# Nanobody swaps against a VPS37 C-terminal domain protein

The target was a VPS37 C-terminal domain-containing protein from Caenorhabditis, possibly just one domain of it. Its site combined a helical face, where hydrophobic side chains lay beside acidic ones, with a neighbouring loop.

Target sequence: MATQLEAMHMELARMDQELADLEVQLVDAHNDFDEFVGDFIDRGLPIQEGDFPDFLEHVDRIITLKERQNALEDRKAALERRVSDSCLVSPCPRLF

Starting nanobody: QVQLQESGGGLEQPGGSLRLSCATSGVTFSLNVIGWYRQAPGKQRELVATFTLDDDTLYADFVEGRFTISRDNAKNTVYLQMNGLRPEDTAVYYCHAGTRDRARGRLLEYWGQGTQVTVSS

The predicted pose of the binder on its target:
């Protein structure tokens, strides 16, 4: 039978992939925001109220991704503690 | 109900200083973006300074280091310290806040009533 420990390690691997995907999205979102602001600087134009919906969308995307990243990191840390506790009866393989 | 109330505007001479205040009330959620816009007659409101993420700040180019945005979370108040005032800074200054209502997938924006700043010799 697949063990609970094997299932936990599979879930940790999935969480690591999700964290990697979120980091790429965060880098992209920051670059998009910097480009949005930089376009106004390059043109010598002020950001005006008509631009605010787009401005807020960039900020909101970054906030949303960061919240998801933080939540997933918390869930991962909790599962890592459960894996460590399960190793009291047998050695765990070293993880990278 | 969310309300933004500006104060601190007035008449100043060039090179003078003013401190604008924006008191917030009725907030049941975090305001993600809060700052200042200004509107001169016949123009669209333009960004002056705003808080963005994690107390990061953004200033318009025309500020040229003369204005400073700050906040006092205990008082639910955002400030704009305006130094080195110029006639072209004459405008109505508005406090503006925004957040996204993720439950409804819509933007929520809030505007104050505005405070007049006039800079003349």
């Amino acid at each position: 039978m697949a063990t609970q420990l094997e299932a936990m390690h599979m879930e940790l691997a999935r969480m690591d992939q999700e964290l990697a995907d979120l980091e790429v999205q965060l880098v992209d979102a920051h670059n998009d925001f910097d480009e949005f602001v930089g376009d106004f600087i390059d043109r010598g134009l002020p950001i005006q109220e008509g631009d605010f919906p787009d401005f807020l969308e960039h900020v909101d995307r970054i906030i949303t991704l960061k919240e998801r990243q933080n939540a997933l990191e918390d869930r991962k840390a909790a599962l890592e503690r459960r894996v460590s506790d399960s190793c009291l009866v047998s050695p765990c393989p070293r993880l990278f | 109900q969310v309300q933004l109330q500006e104060s601190g505007g007035g008449l100043e001479q060039p090179g003078g200083s003013l401190r604008l205040s924006c008191a917030t009330s009725g907030v049941t959620f975090s305001l993600n973006v809060i700052g200042w816009y200004r509107q001169a007659p016949g123009k669209q409101r333009e960004l002056v300074a705003t808080f963005t993420l994690d107390d990061d700040t953004l200033y318009a180019d025309f500020v040229e280091g003369r204005f400073t945005i700050s906040r006092d979370n205990a008082k639910n108040t955002v400030y704009l310290q305006m130094n080195g005032l110029r006639p072209e800074d004459t405008a109505v200054y508005y406090c503006h806040a925004g957040t996204r209502d993720r439950a409804r997938g819509r933007l929520l924006e809030y505007w104050g009533q505005g405070t007049q700043v006039t800079v003349s010799s």

Numbering is sequential along each chain and follows no antibody scheme. Every structure, and every gain, loss or tie in binding, was computed rather than measured.

At the start, the nanobody's CDRs covered the helical face, while its framework residues R45 and L47 formed backbone hydrogen bonds with target E49 and I47. Each candidate carried swaps in the nanobody and was compared with the best design so far, called the template.

## T52→V

With T52→V in CDR2, the nanobody was predicted to bind more tightly. Threonine had only grazed target F55, whereas valine packed against target V59. Trading a hydroxyl for a methyl probably suited this hydrophobic patch. The candidate became the template.

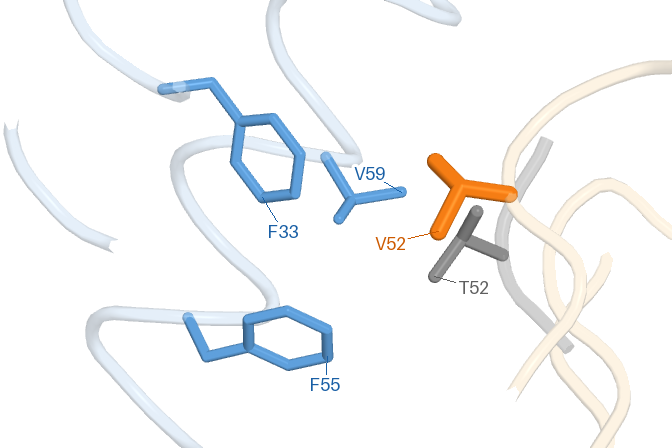
T52→V beside target F33, F55 and V59, with the old side chain gray, the new one orange and the target's residues blue. The close-ups each come from a single predicted structure, whose polar contacts are dashed; the text goes by what most predictions agree on, which may be fewer bonds.

## V52→S + R102→L

Pairing V52→S in CDR2 with R102→L in CDR3 made predicted binding much weaker. Valine had rested on target V59, and arginine had brushed target E67. The candidate could not be placed reliably, so its contacts were unknown, though small, polar serine may have left the hydrophobic patch unfilled. The template stayed.

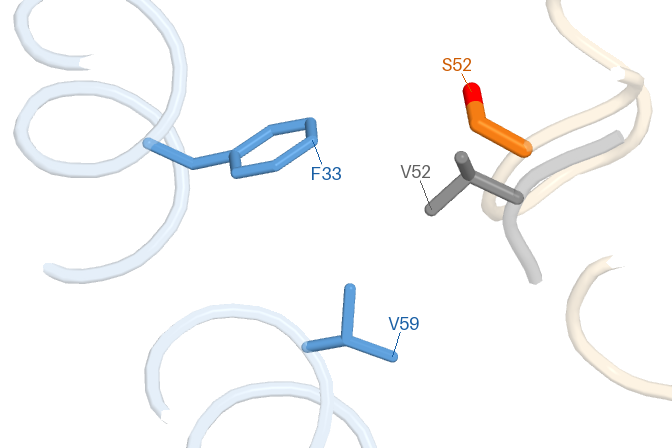
V52→S with target F33 and V59.

## R106→Y + L107→F

The CDR3 swaps R106→Y + L107→F left predicted binding about the same. Arginine had hardly reached target D60, and tyrosine found no lasting partner. Phenylalanine extended leucine's contact with target D60 to L56, V59 and I63, but nanobody R100 lost some packing, perhaps offsetting this. Neither swap was kept.

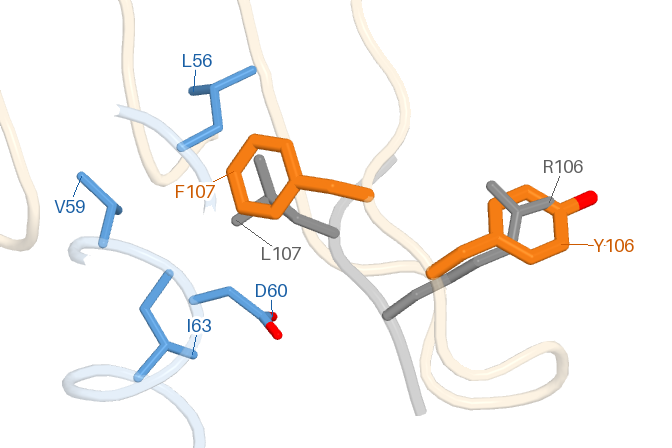
L107→F + R106→Y with target L56, V59, D60 and I63.

## V52→Q + L53→Y + R100→I

A candidate with V52→Q + L53→Y in CDR2 and R100→I in CDR3 was predicted to bind far more weakly and was dropped. It had no dependable pose. The swaps replaced hydrophobic residues that had touched target V59, I62 and I63, and removed the charge that had paired with target D60 and E67. Any of them could have contributed.

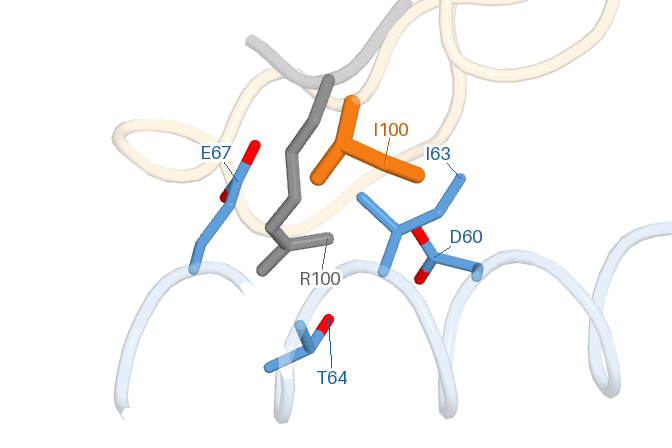
R100→I, laid onto the template's pose, with target D60, I63, T64 and E67.

## L58→W + R100→H + E109→A

Predicted binding weakened sharply with L58→W in CDR2 and R100→H + E109→A in CDR3, so the template stood. Tryptophan kept leucine's contact with target V37 but traded F55 for I47, and alanine lost glutamate's packing on target L56. Histidine, shorter than arginine and mostly uncharged, hydrogen-bonded to target D60 but no longer reached I63, T64 or E67, a plausible part of the cost.

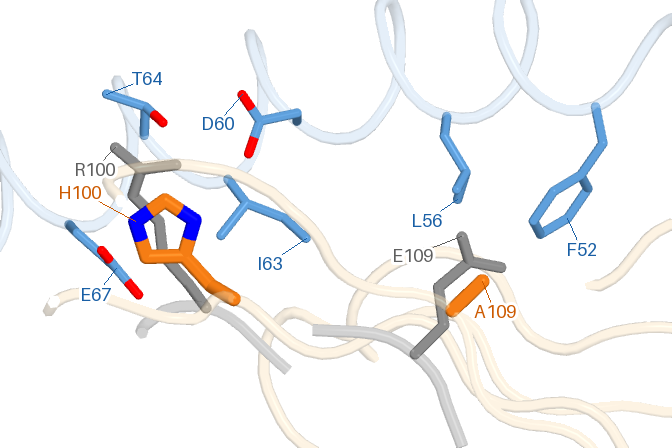
R100→H + E109→A with target F52, L56, D60, I63, T64 and E67.

## R106→A

Alone, R106→A in CDR3 made no appreciable difference to predicted binding and was not adopted. Arginine's faint contact with target D60 disappeared, and the pose shifted, exchanging some framework contacts for CDR1 contacts. This side chain apparently contributed little.

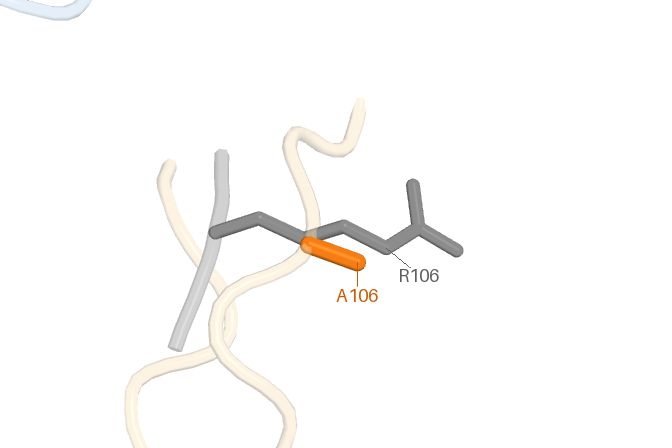
R106→A, with the old binder laid onto the new pose and no target residue close enough to draw.

## V52→I + D56→P + L107→Y

With V52→I + D56→P in CDR2 and L107→Y in CDR3, the candidate was predicted to bind more weakly and was set aside. Isoleucine added target F33 to valine's contact with V59, and tyrosine lay on target I63 where leucine had met D60. Neither aspartate nor proline engaged the target steadily. These contacts did not explain the decline, though proline may have constrained CDR2.

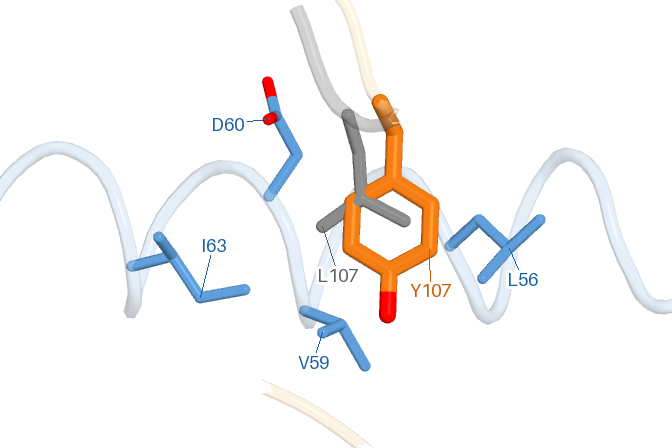
L107→Y with target L56, V59, D60 and I63.

## L58→Y + R100→W

Much weaker binding was predicted for L58→Y in CDR2 plus R100→W in CDR3, which were discarded. No credible pose emerged. Leucine had packed on target V37 and F55, and arginine had bridged target D60 and E67. Tryptophan could not supply that charge, and either ring may have been too bulky.

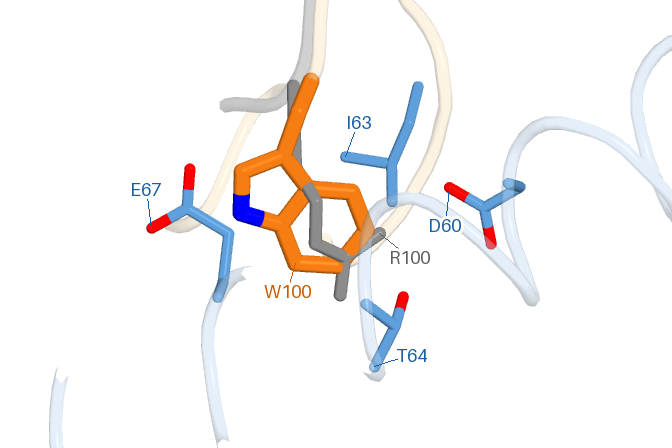
R100→W with target D60, I63, T64 and E67.

## R100→K + R106→Y + L107→Y

The CDR3 combination R100→K + R106→Y + L107→Y was predicted to bind more weakly, leaving the template in place. Lysine preserved the salt bridge to target D60 but lost I63, T64 and E67. Y106 made no steady contact, while Y107 added target L56 and E57 to leucine's D60. Charge alone may not replace arginine's broad, hydrogen-bonding tip, although the tyrosines clouded that comparison.

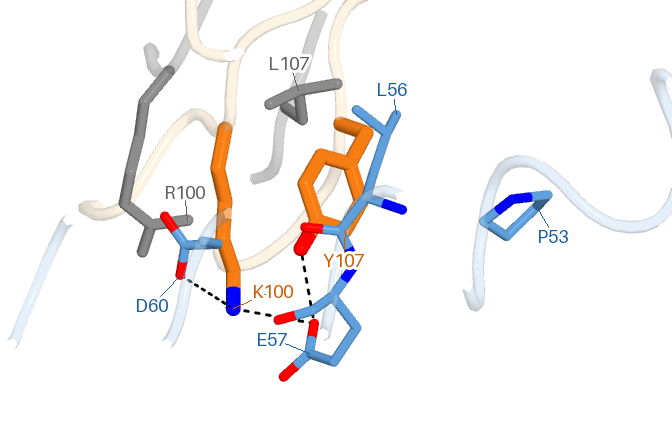
R100→K + L107→Y, with the old binder laid onto the new pose, beside target P53, L56, E57 and D60.

## N32→S + V33→I

In CDR1, N32→S + V33→I gave tighter predicted binding, and both entered the template. Serine largely gave up asparagine's packing on target I63, while isoleucine added target F55 to valine's V59. Nanobody L31 also gained contact with target K66 and E67. Fuller hydrophobic packing, a resettled loop or both could have been responsible.

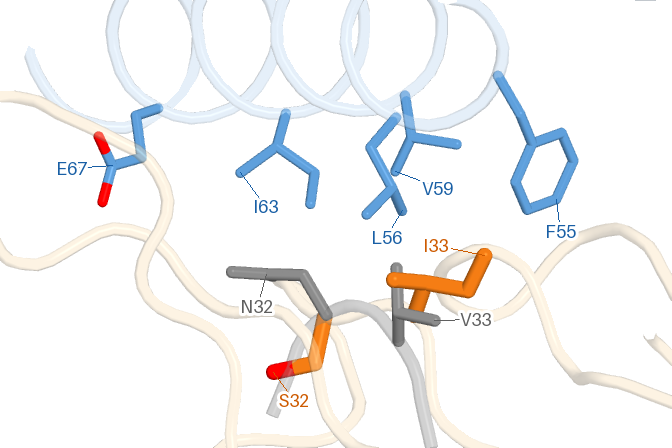
V33→I + N32→S with target F55, L56, V59, I63 and E67.

## L53→T + D56→W + R102→S

The candidate carrying L53→T + D56→W in CDR2 and R102→S in CDR3 was predicted to bind more tightly and became the template. Threonine kept leucine's contact with target K66 but released I62 and I63. Where aspartate had found no steady partner, tryptophan packed on target H30, F33 and I62 and hydrogen-bonded to D34. Serine hydrogen-bonded to target E67, which arginine had only skimmed, and nanobody D55 gained a hydrogen bond to target H30. No single swap could be credited.

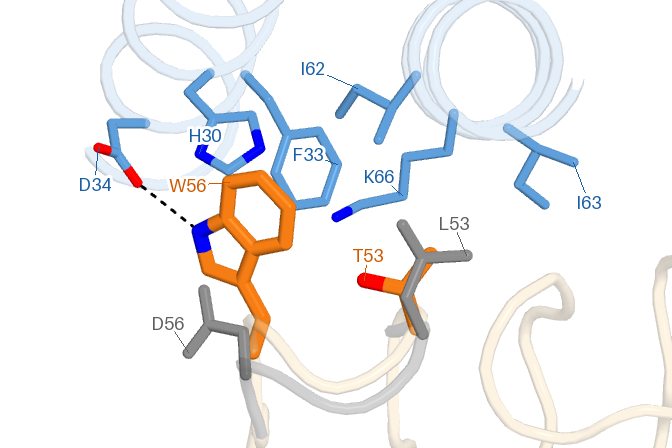
D56→W + L53→T with target H30, F33, D34, I62, I63 and K66.

## S32→L + T50→Y + L107→I

Together, S32→L in CDR1, T50→Y in CDR2 and L107→I in CDR3 were predicted to weaken binding greatly, and none was retained. Leucine lost serine's light touch on target I63, and isoleucine kept target D60 but lost L56. Tyrosine packed on target F55, which threonine had scarcely met, while nanobody I33 lost that contact, suggesting that the ring displaced existing packing.

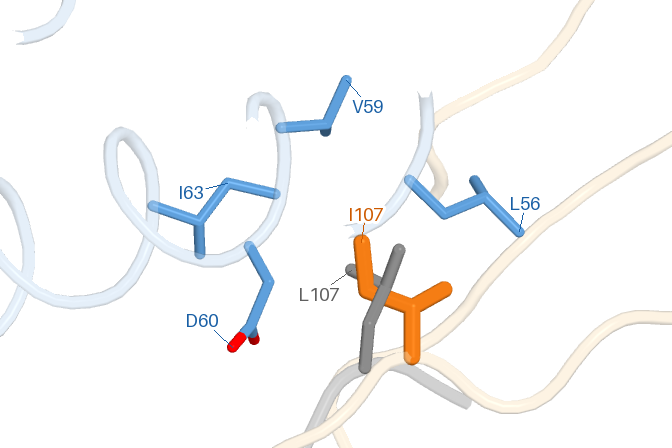
L107→I with target L56, V59, D60 and I63.

## W56→D

Reverting W56→D in CDR2 left predicted binding essentially unchanged, and the template kept tryptophan. Aspartate hydrogen-bonded to target H30, but gave up the ring's packing and put a negative charge near target D34. Despite its broad contacts, tryptophan was therefore unlikely to explain the earlier gain by itself.

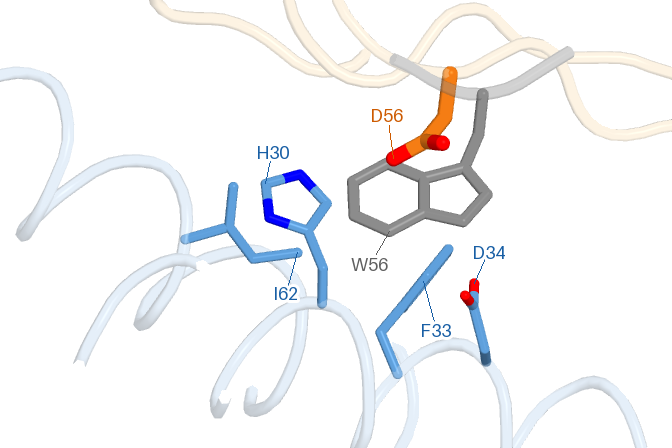
W56→D with target H30, F33, D34 and I62.

## V52→E + D55→Q

The CDR2 pair V52→E + D55→Q was predicted to bind much more weakly and was not kept. Glutamate retained valine's contact with target F33 but lost V59, bringing charge to a hydrophobic patch. Glutamine lost aspartate's hydrogen bond to target H30 and salt bridge to K66. Both changes were plausible costs.

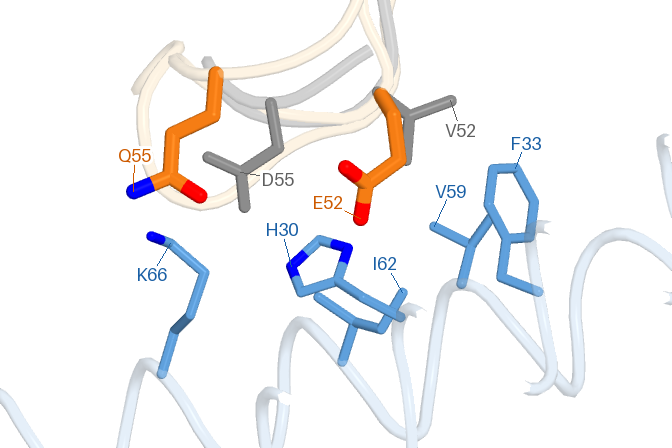
V52→E + D55→Q with target H30, F33, V59, I62 and K66.

## D55→N + R100→A + R106→I

Predicted binding fell steeply with D55→N in CDR2 and R100→A + R106→I in CDR3, so the template held. Asparagine only grazed target H30 and lost the K66 salt bridge, while alanine could not bridge target D60 and E67. Isoleucine, like R106 before it, hardly touched target D60, which pointed to the lost charge pairs as the likelier cause.

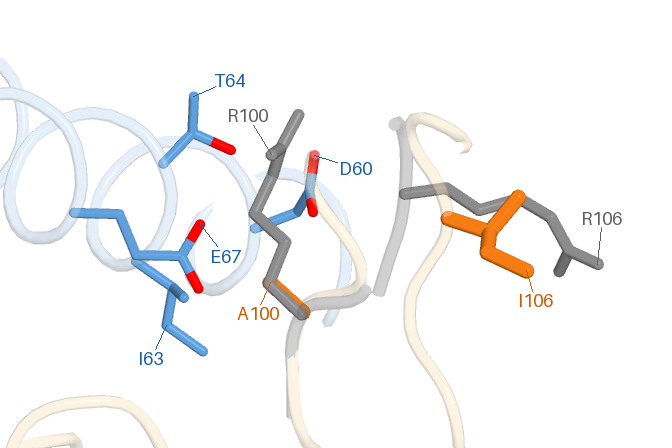
R100→A + R106→I with target D60, I63, T64 and E67.

## L58→G + S102→H + R106→H

With L58→G in CDR2 and S102→H + R106→H in CDR3, predicted binding was about level, and the template remained. H102 preserved the hydrogen bond to target E67, and position 106 stayed marginal. Glycine abandoned leucine's packing on target F33, V37 and F55, but nanobody L47 picked up F55 and W56 picked up V37, possibly compensating.

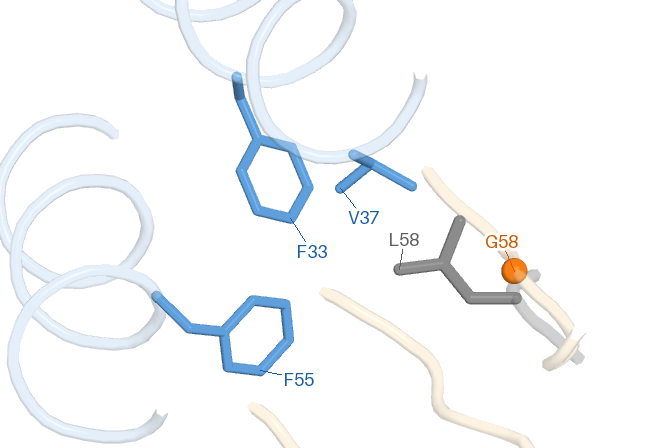
L58→G with target F33, V37 and F55.

## W56→L + S102→R + E109→R

Far weaker binding was predicted for W56→L in CDR2 with S102→R + E109→R in CDR3, and they were dropped. Of tryptophan's partners, leucine kept only target F33. R102 lost serine's hydrogen bond to target E67, and R109 packed on target L56 as glutamate had. Since W56→D had been tolerated, the arginines were reasonable suspects, though neither was tested alone.

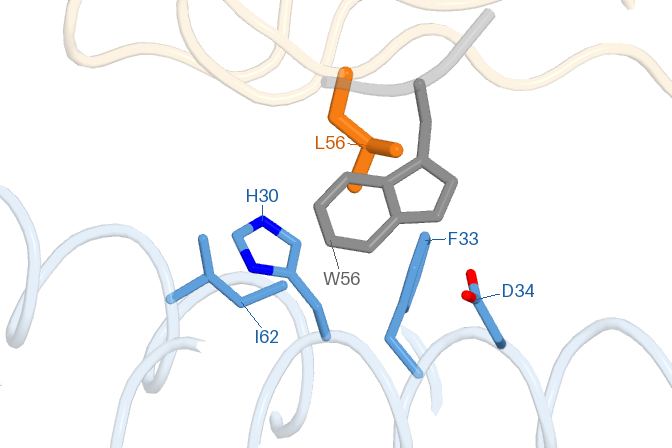
W56→L with target H30, F33, D34 and I62.

## The resulting design

The best design carried N32→S + V33→I + T52→V + L53→T + D56→W + R102→S. It was predicted to bind far more tightly than the start, with a confidently modelled interface.

Final nanobody: QVQLQESGGGLEQPGGSLRLSCATSGVTFSLSIIGWYRQAPGKQRELVATFVTDDWTLYADFVEGRFTISRDNAKNTVYLQMNGLRPEDTAVYYCHAGTRDSARGRLLEYWGQGTQVTVSS

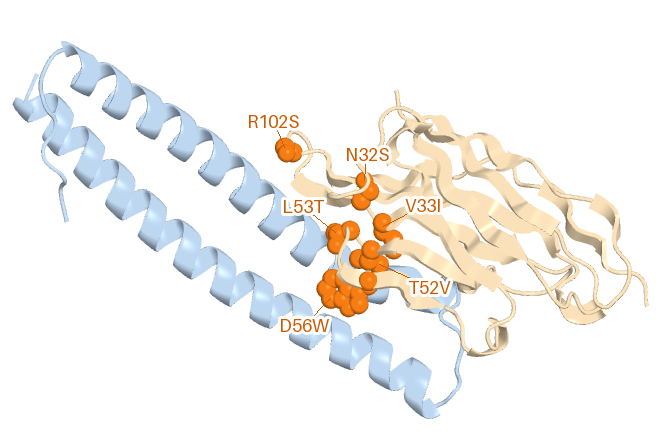
The whole final complex, with the target pale blue, the binder pale orange and side chains that differ from the start as orange spheres.

## What this target wants from a binder

The predictions favored compact hydrophobic side chains over target F33, F55, L56 and V59, supplied by nanobody I33 and V52. Only valine at 52 had its benefit isolated. The framework held the other end, with R45 and L47 pairing with the target loop's backbone and Y37 and W111 packing on target F52.

They also favored complementary charges around that patch: nanobody R100 against target D60 and E67, and D55 against target K66. Every candidate that replaced either was predicted to bind more weakly, although always with other swaps present. At nanobody 102, serine or histidine could hydrogen-bond to target E67.

Nanobody 106 tolerated varied side chains, 56 accepted tryptophan or aspartate, and 58 could shrink to glycine in one combination. On the evidence of combined swaps, the predictions argued against polar or charged residues at 52, aromatic rings at 50 or 58, and removing the charge at 55 or 100. A larger contact area alone was a poor guide to tighter predicted binding.